The binder covers a patch of strands and loops, edged by helix residues, on an anti-sigma regulatory factor serine/threonine protein kinase from Methanobacteriaceae.

Target sequence: MNSMNFKVEIDELHRLNEFILNELPHEDFMVNLIVEEIFVNIVNYSQTEYIIVNLDYKEPNLTIEFVDNGIEFNPLSKEDYEAPDSIEDAKIGGLGIHLTKEIADELDYHYEDGENHLMIVKKVE

Starting antibody Fv: VH: QVQLVQSGAEVKKPGASVKVSCKAFGYTFTNYTIHWVRQAPGQGLEWVGWILPKHDLTNYAQKFQGRVTMTRDTSISTAYMELSRLRSDDTAVYYCARRGPETKALPIWGQGTMVTVSS VL: DIQMTQSPSSVSASVGDRVTIACRASESVIKNLNWYQQRPGKAPQLLIYAASRLHSGVPSRFSGSGSGTDFTLTINSLQPEDFATYYCQQNKRAPYTFGGGTKLEIK

HC and LC mark the binder's heavy and light chains, each numbered sequentially. All structures and binding outcomes here are computed, not measured. Each candidate is built from and compared with the reference, the best design so far, and its substitutions carry forward only if it becomes the new reference.

Before HC R99G and LC Y96Q go on the order sheet, are they expected to hurt binding?

Prediction: Yes, binding suffers badly. In the reference, HC Arg99 forms a salt bridge with target Glu49 and hydrogen-bonds to the target's Asn69 backbone, while LC Tyr96 only grazes Glu49. The candidate cannot be placed reliably, so its contacts are unknown.

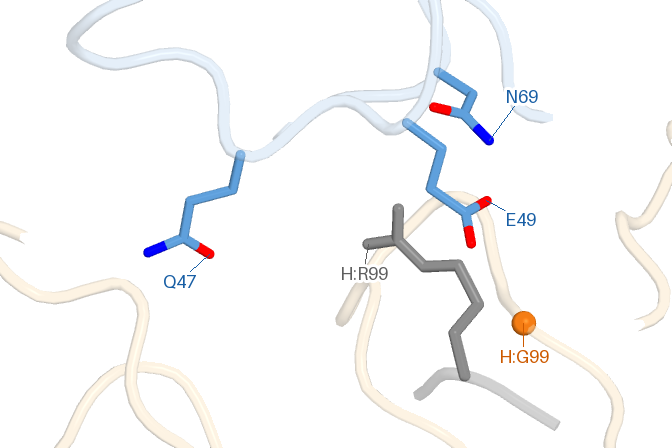
HC R99G, with the old side chain gray, the new orange, and target Gln47, Glu49 and Asn69 blue. Each close-up shows one of several predicted models, with close polar atoms joined by dashes; some don't hold up in repeat predictions, and the text doesn't count them.

If we introduce HC P101H and HC P107D, should we expect improvement?

Prediction: Yes, a large one, and this becomes the reference. Neither proline holds a steady target contact, nor does HC Asp107. HC His101 meets target Gly114, and HC Lys104 moves from target Glu49 to Gly70 and Ile71. Replacing rigid prolines may let CDR-H3 settle differently, though neither substitution can be credited alone.

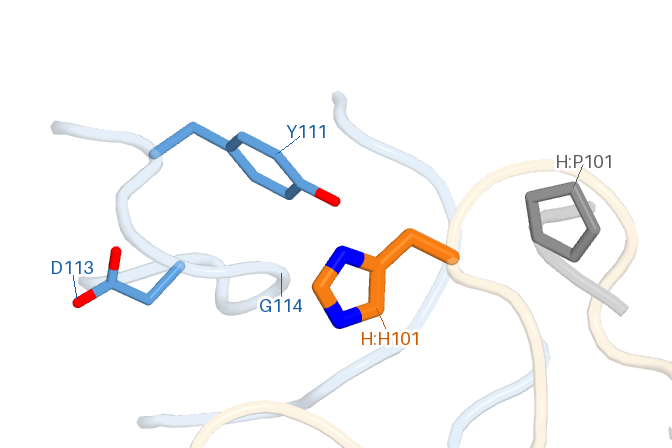
HC P101H with target Tyr111, Asp113 and Gly114.

True or false: HC T33R with HC H55K would cost some predicted binding.

Prediction: True; much is lost. In the reference, HC Thr33 hydrogen-bonds to target Glu49, and HC His55 rests against target Ile52. No dependable pose emerges for the candidate. Arginine may be too bulky beside Glu49 despite its complementary charge, but the lysine could also contribute.

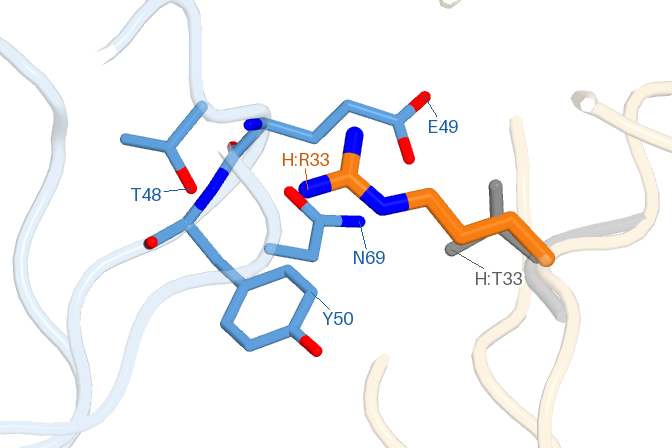
HC T33R, laid onto the earlier design's pose, with target Thr48, Glu49, Tyr50 and Asn69.

So if we introduce HC R99G alone, does predicted binding go down?

Prediction: Yes, it drops sharply. Glycine replaces neither the salt bridge to target Glu49 nor the hydrogen bonds to the target's Gln47 and Asn69 backbones. Arginine's reach, charge and several hydrogen-bond donors probably make it an anchor.

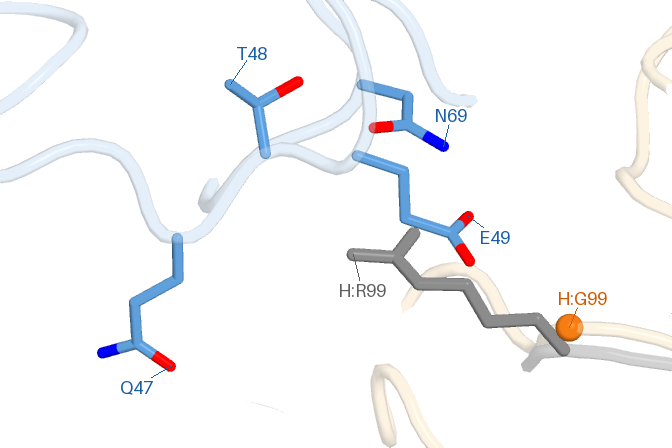
HC R99G with target Gln47, Thr48, Glu49 and Asn69.

Before we order HC N31I with HC H101A, should we expect harm?

Prediction: No, the pair is essentially neutral. HC Ile31 still touches target Asp113 but lacks asparagine's hydrogen bond, and HC Ala101 lets go of target Gly114. Neither lost contact appears essential.

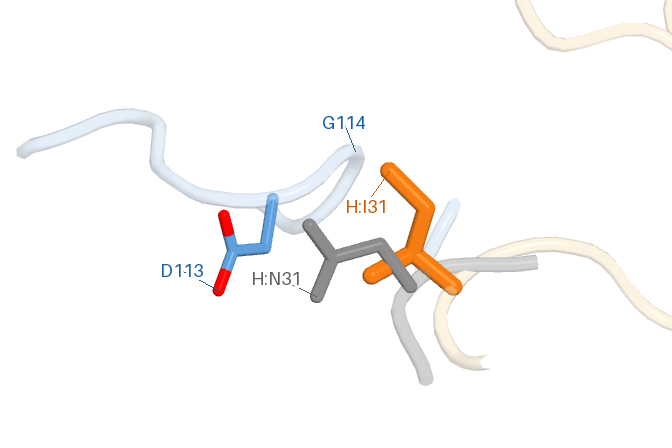
HC N31I with target Asp113 and Gly114.

Should HC H35K with HC H101Q improve the binder?

Prediction: No, expect a decline. HC Lys35 turns histidine's hydrogen bond to target Glu49 into a salt bridge, while HC Gln101 stays against target Gly114. These contacts do not explain the loss, though enclosing a charged lysine may cost more than the bridge repays.

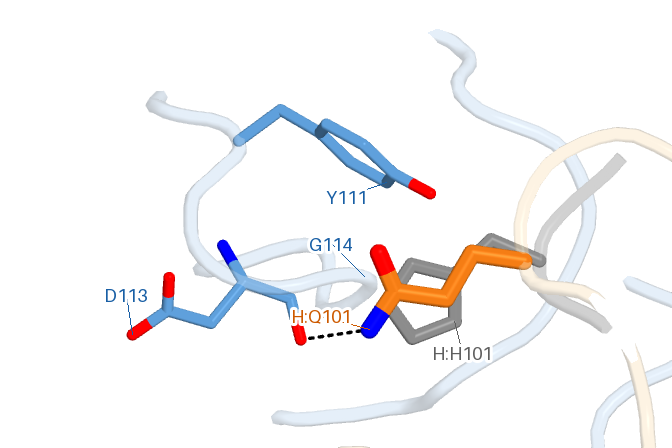
HC H101Q with target Tyr111, Asp113 and Gly114.

True or false: LC N32A with LC N91S would weaken modelled binding.

Prediction: False; it gains binding and becomes the reference. LC Ala32 keeps the contact with target Gln47, which LC Ser91 now brushes. Elsewhere, HC Lys104 gains a hydrogen bond to target Tyr111, and HC His101 reaches target Asp113. Together, the smaller side chains may allow a closer fit.

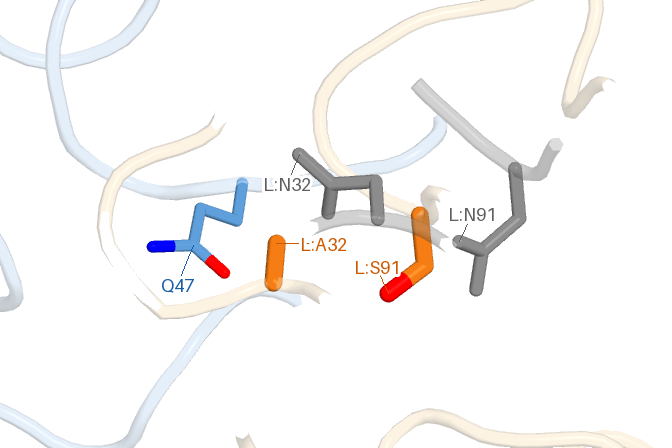
LC N32A and LC N91S with target Gln47.

With HC N31T and LC Y96S, does predicted binding go down?

Prediction: No, it holds steady. HC Thr31 lies against target Asp113 as asparagine does, while LC Ser96 gives up tyrosine's contact with target Glu49. New hydrogen bonds, including one from HC His55 to target Glu115, may compensate.

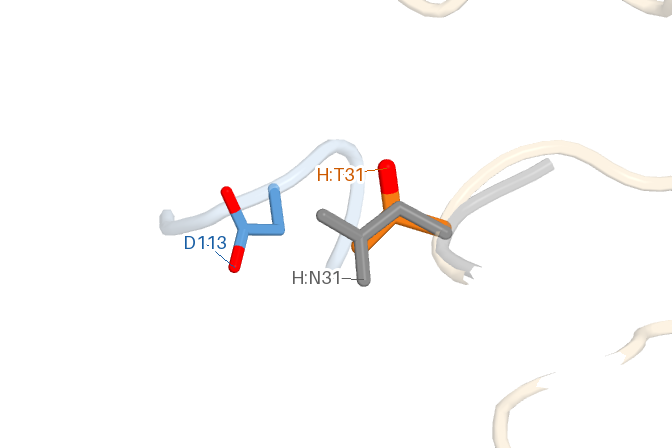
HC N31T with target Asp113.

Before HC L57F goes on the order sheet, is it expected to hurt?

Prediction: No, it is essentially neutral. Phenylalanine covers target Asn5 and Tyr50 just as leucine does, so the larger ring seems to add little.

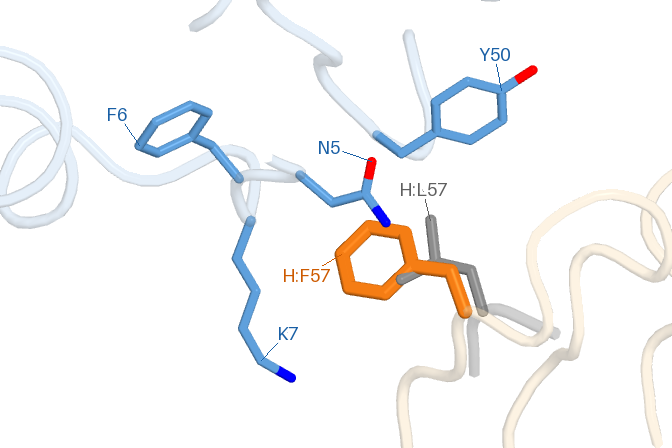
HC L57F with target Asn5, Phe6, Lys7 and Tyr50.

If we introduce HC N31L and HC K104R, should the binder improve?

Prediction: No, expect no meaningful change. HC Leu31 preserves the contact with target Asp113. HC Arg104 lacks lysine's hydrogen bonds to target Asn69, Gly70 and Tyr111, but lies along Gly70 and Ile71, perhaps an even trade.

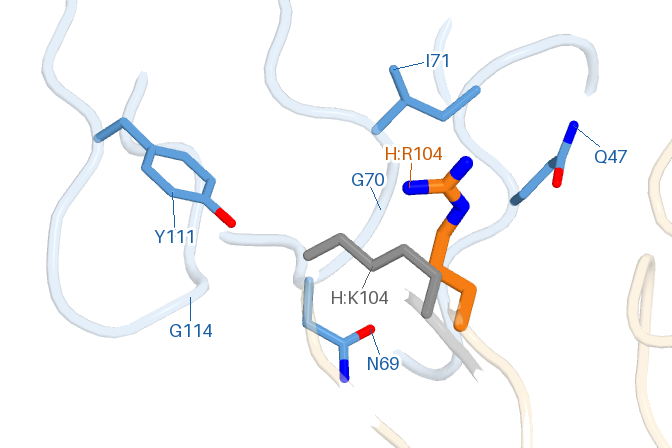
HC K104R with target Asn69, Gly70, Ile71 and Tyr111.

True or false: HC K54L with LC K92H would cost some predicted binding.

Prediction: False; binding is retained. HC Leu54 loses the salt bridge to target Glu115, and LC His92 only skims target Asn44 and Gln47, where lysine rests against Gln47. Either both lysines contribute little, or new backbone hydrogen bonds elsewhere offset their loss.

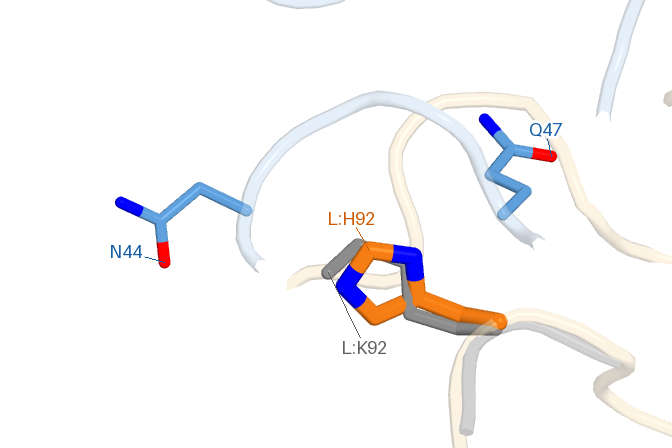
LC K92H with target Asn44 and Gln47.

So if we introduce HC N31K and HC H101L, does modelled binding fall?

Prediction: No, it stays level. HC Lys31 adds a salt bridge to target Asp113. HC Leu101 still touches target Asp113 and Gly114, without histidine's hydrogen bonds to their backbones. The effects may cancel, or both may be small.

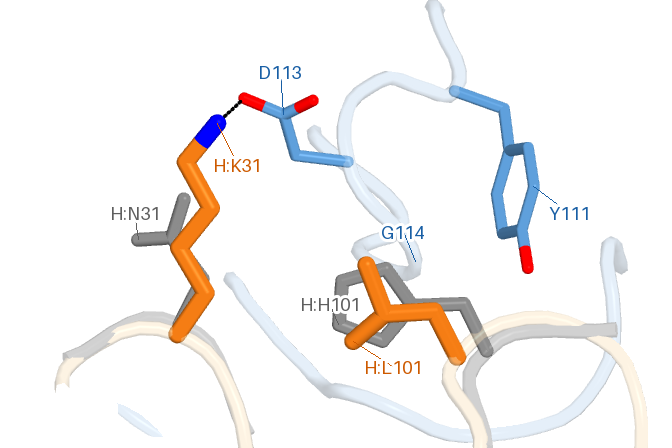
HC H101L and HC N31K with target Tyr111, Asp113 and Gly114.

Before we order HC L52I with LC K92N, should we expect binding to suffer?

Prediction: No, it is about the same. HC Ile52 keeps leucine's contact with target Tyr50, while LC Asn92 loosens the one with target Gln47. HC Trp50 leaves target Tyr50, and HC His55 picks up both Tyr50 and a hydrogen bond to target Glu115.

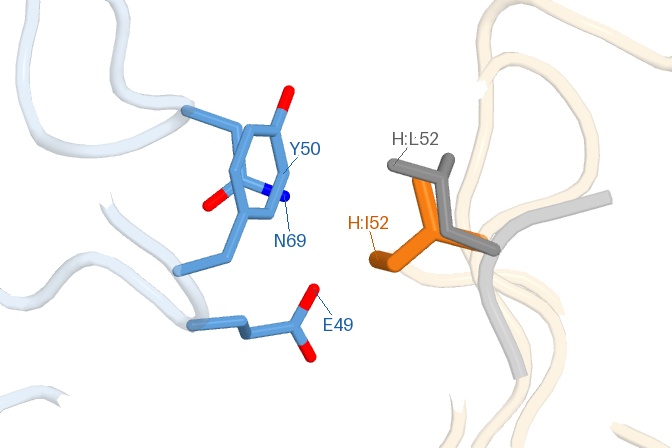
HC L52I with target Glu49, Tyr50 and Asn69.

Should we expect improvement from HC N31H with HC H55F?

Prediction: No, expect little difference. HC His31 still meets target Asp113, and HC Phe55 still meets target Ile52. One flat ring can apparently stand in for another against that hydrophobic side chain.

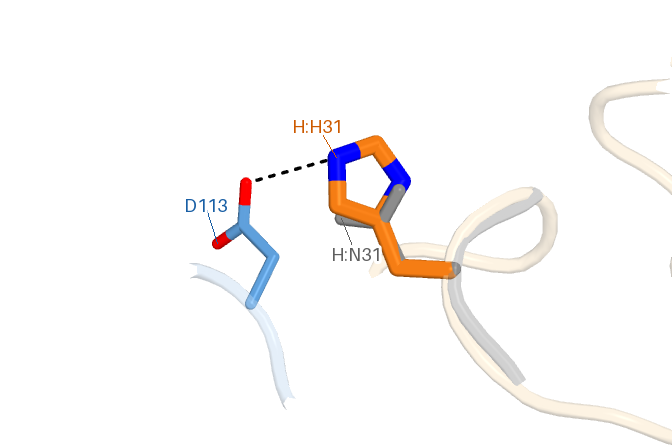
HC N31H with target Asp113.

True or false: HC K54G with HC L57I would reduce predicted binding.

Prediction: False; binding is maintained. HC Gly54 forfeits the salt bridge to target Glu115, again suggesting it is dispensable. HC Ile57 stays on target Asn5 and exchanges target Tyr50 for Ile52.

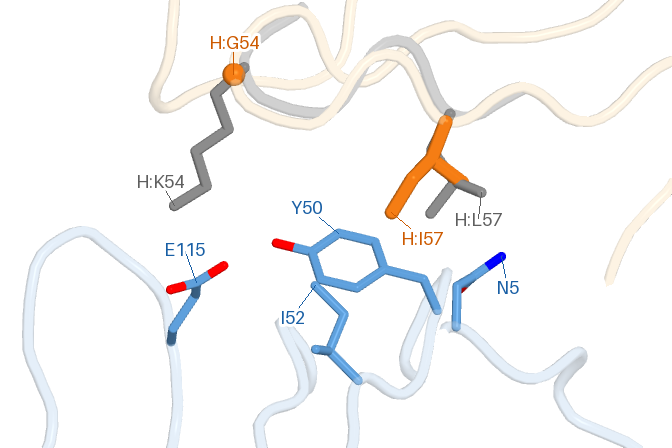
HC L57I and HC K54G with target Asn5, Tyr50, Ile52 and Glu115.

With HC H101V and LC A32I, does modelled binding go down?

Prediction: Yes, it drops. HC Val101 touches only target Gly114, losing histidine's hydrogen bonds, and HC Lys104 loses its own. LC Ile32 remains against target Gln47. Earlier candidates tolerate each set of lost bonds separately, so their combined loss, or crowding by the branched side chains, may be responsible.

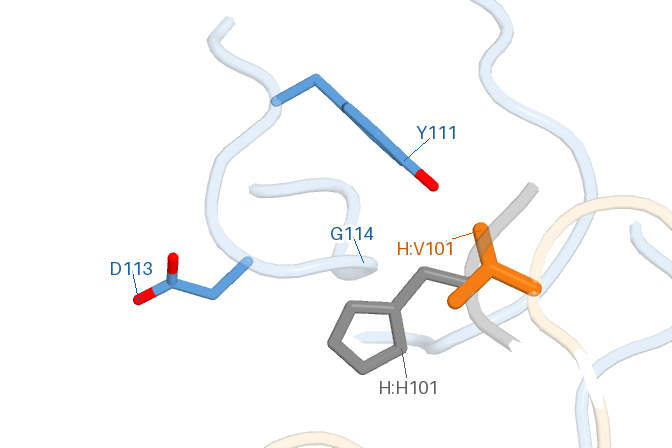
HC H101V with target Tyr111, Asp113 and Gly114.

Before HC L52S goes on the order sheet, is it expected to hurt binding?

Prediction: No, it helps, and this becomes the reference. Serine gives up most of leucine's contact with target Tyr50. Meanwhile, HC His55 gains target Tyr50 and a hydrogen bond to Glu115, and HC Leu57 reaches target Ile52. A small polar residue may give CDR-H2 room to settle. Similar contacts appear in neutral candidates, however, so they do not fully explain the gain.

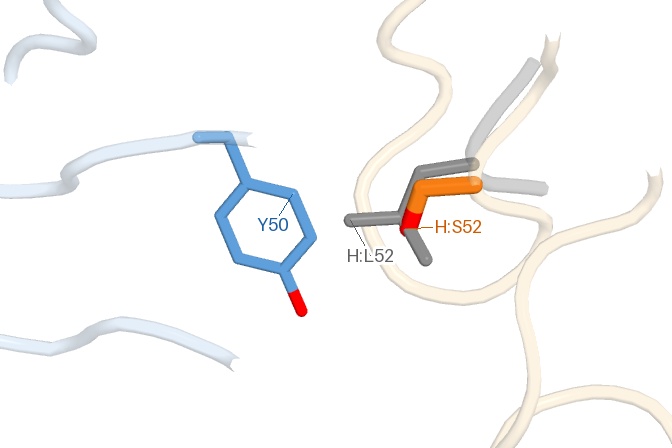
HC L52S with target Tyr50.

The best design overall carries HC L52S, P101H and P107D with LC N32A and N91S. It is predicted to bind far better than the start, through a confidently modelled interface.

Final sequence: VH: QVQLVQSGAEVKKPGASVKVSCKAFGYTFTNYTIHWVRQAPGQGLEWVGWISPKHDLTNYAQKFQGRVTMTRDTSISTAYMELSRLRSDDTAVYYCARRGHETKALDIWGQGTMVTVSS VL: DIQMTQSPSSVSASVGDRVTIACRASESVIKALNWYQQRPGKAPQLLIYAASRLHSGVPSRFSGSGSGTDFTLTINSLQPEDFATYYCQQSKRAPYTFGGGTKLEIK

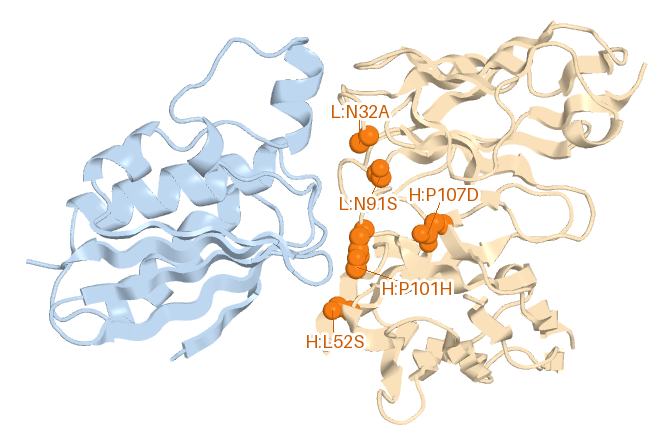
The final complex, with the target pale blue, the binder pale orange, and side chains that differ from the start as orange spheres.

Against this target, the predictions favor arginine at HC 99, pairing with target Glu49 and bonding to the nearby backbone. HC Thr33, His35 and Trp50 surround the same glutamate with hydrogen bonds and aromatic packing. They also favor a ring at HC 55 and a hydrophobic residue at HC 57 over target Asn5, Tyr50 and Ile52, with a small serine at HC 52. CDR-H3 fares better with both prolines replaced and HC Lys104 or arginine against target Gly70, as does a pair of small residues at LC 32 and 91 beside target Gln47.

HC 31 and 54 accept varied side chains, and their salt bridges to target Asp113 and Glu115 bring no clear predicted benefit. The predictions argue against removing HC Arg99 and, less certainly because the substitutions come in pairs, against long cationic residues at HC 33 or 35 and beta-branched ones at HC 101 and LC 32.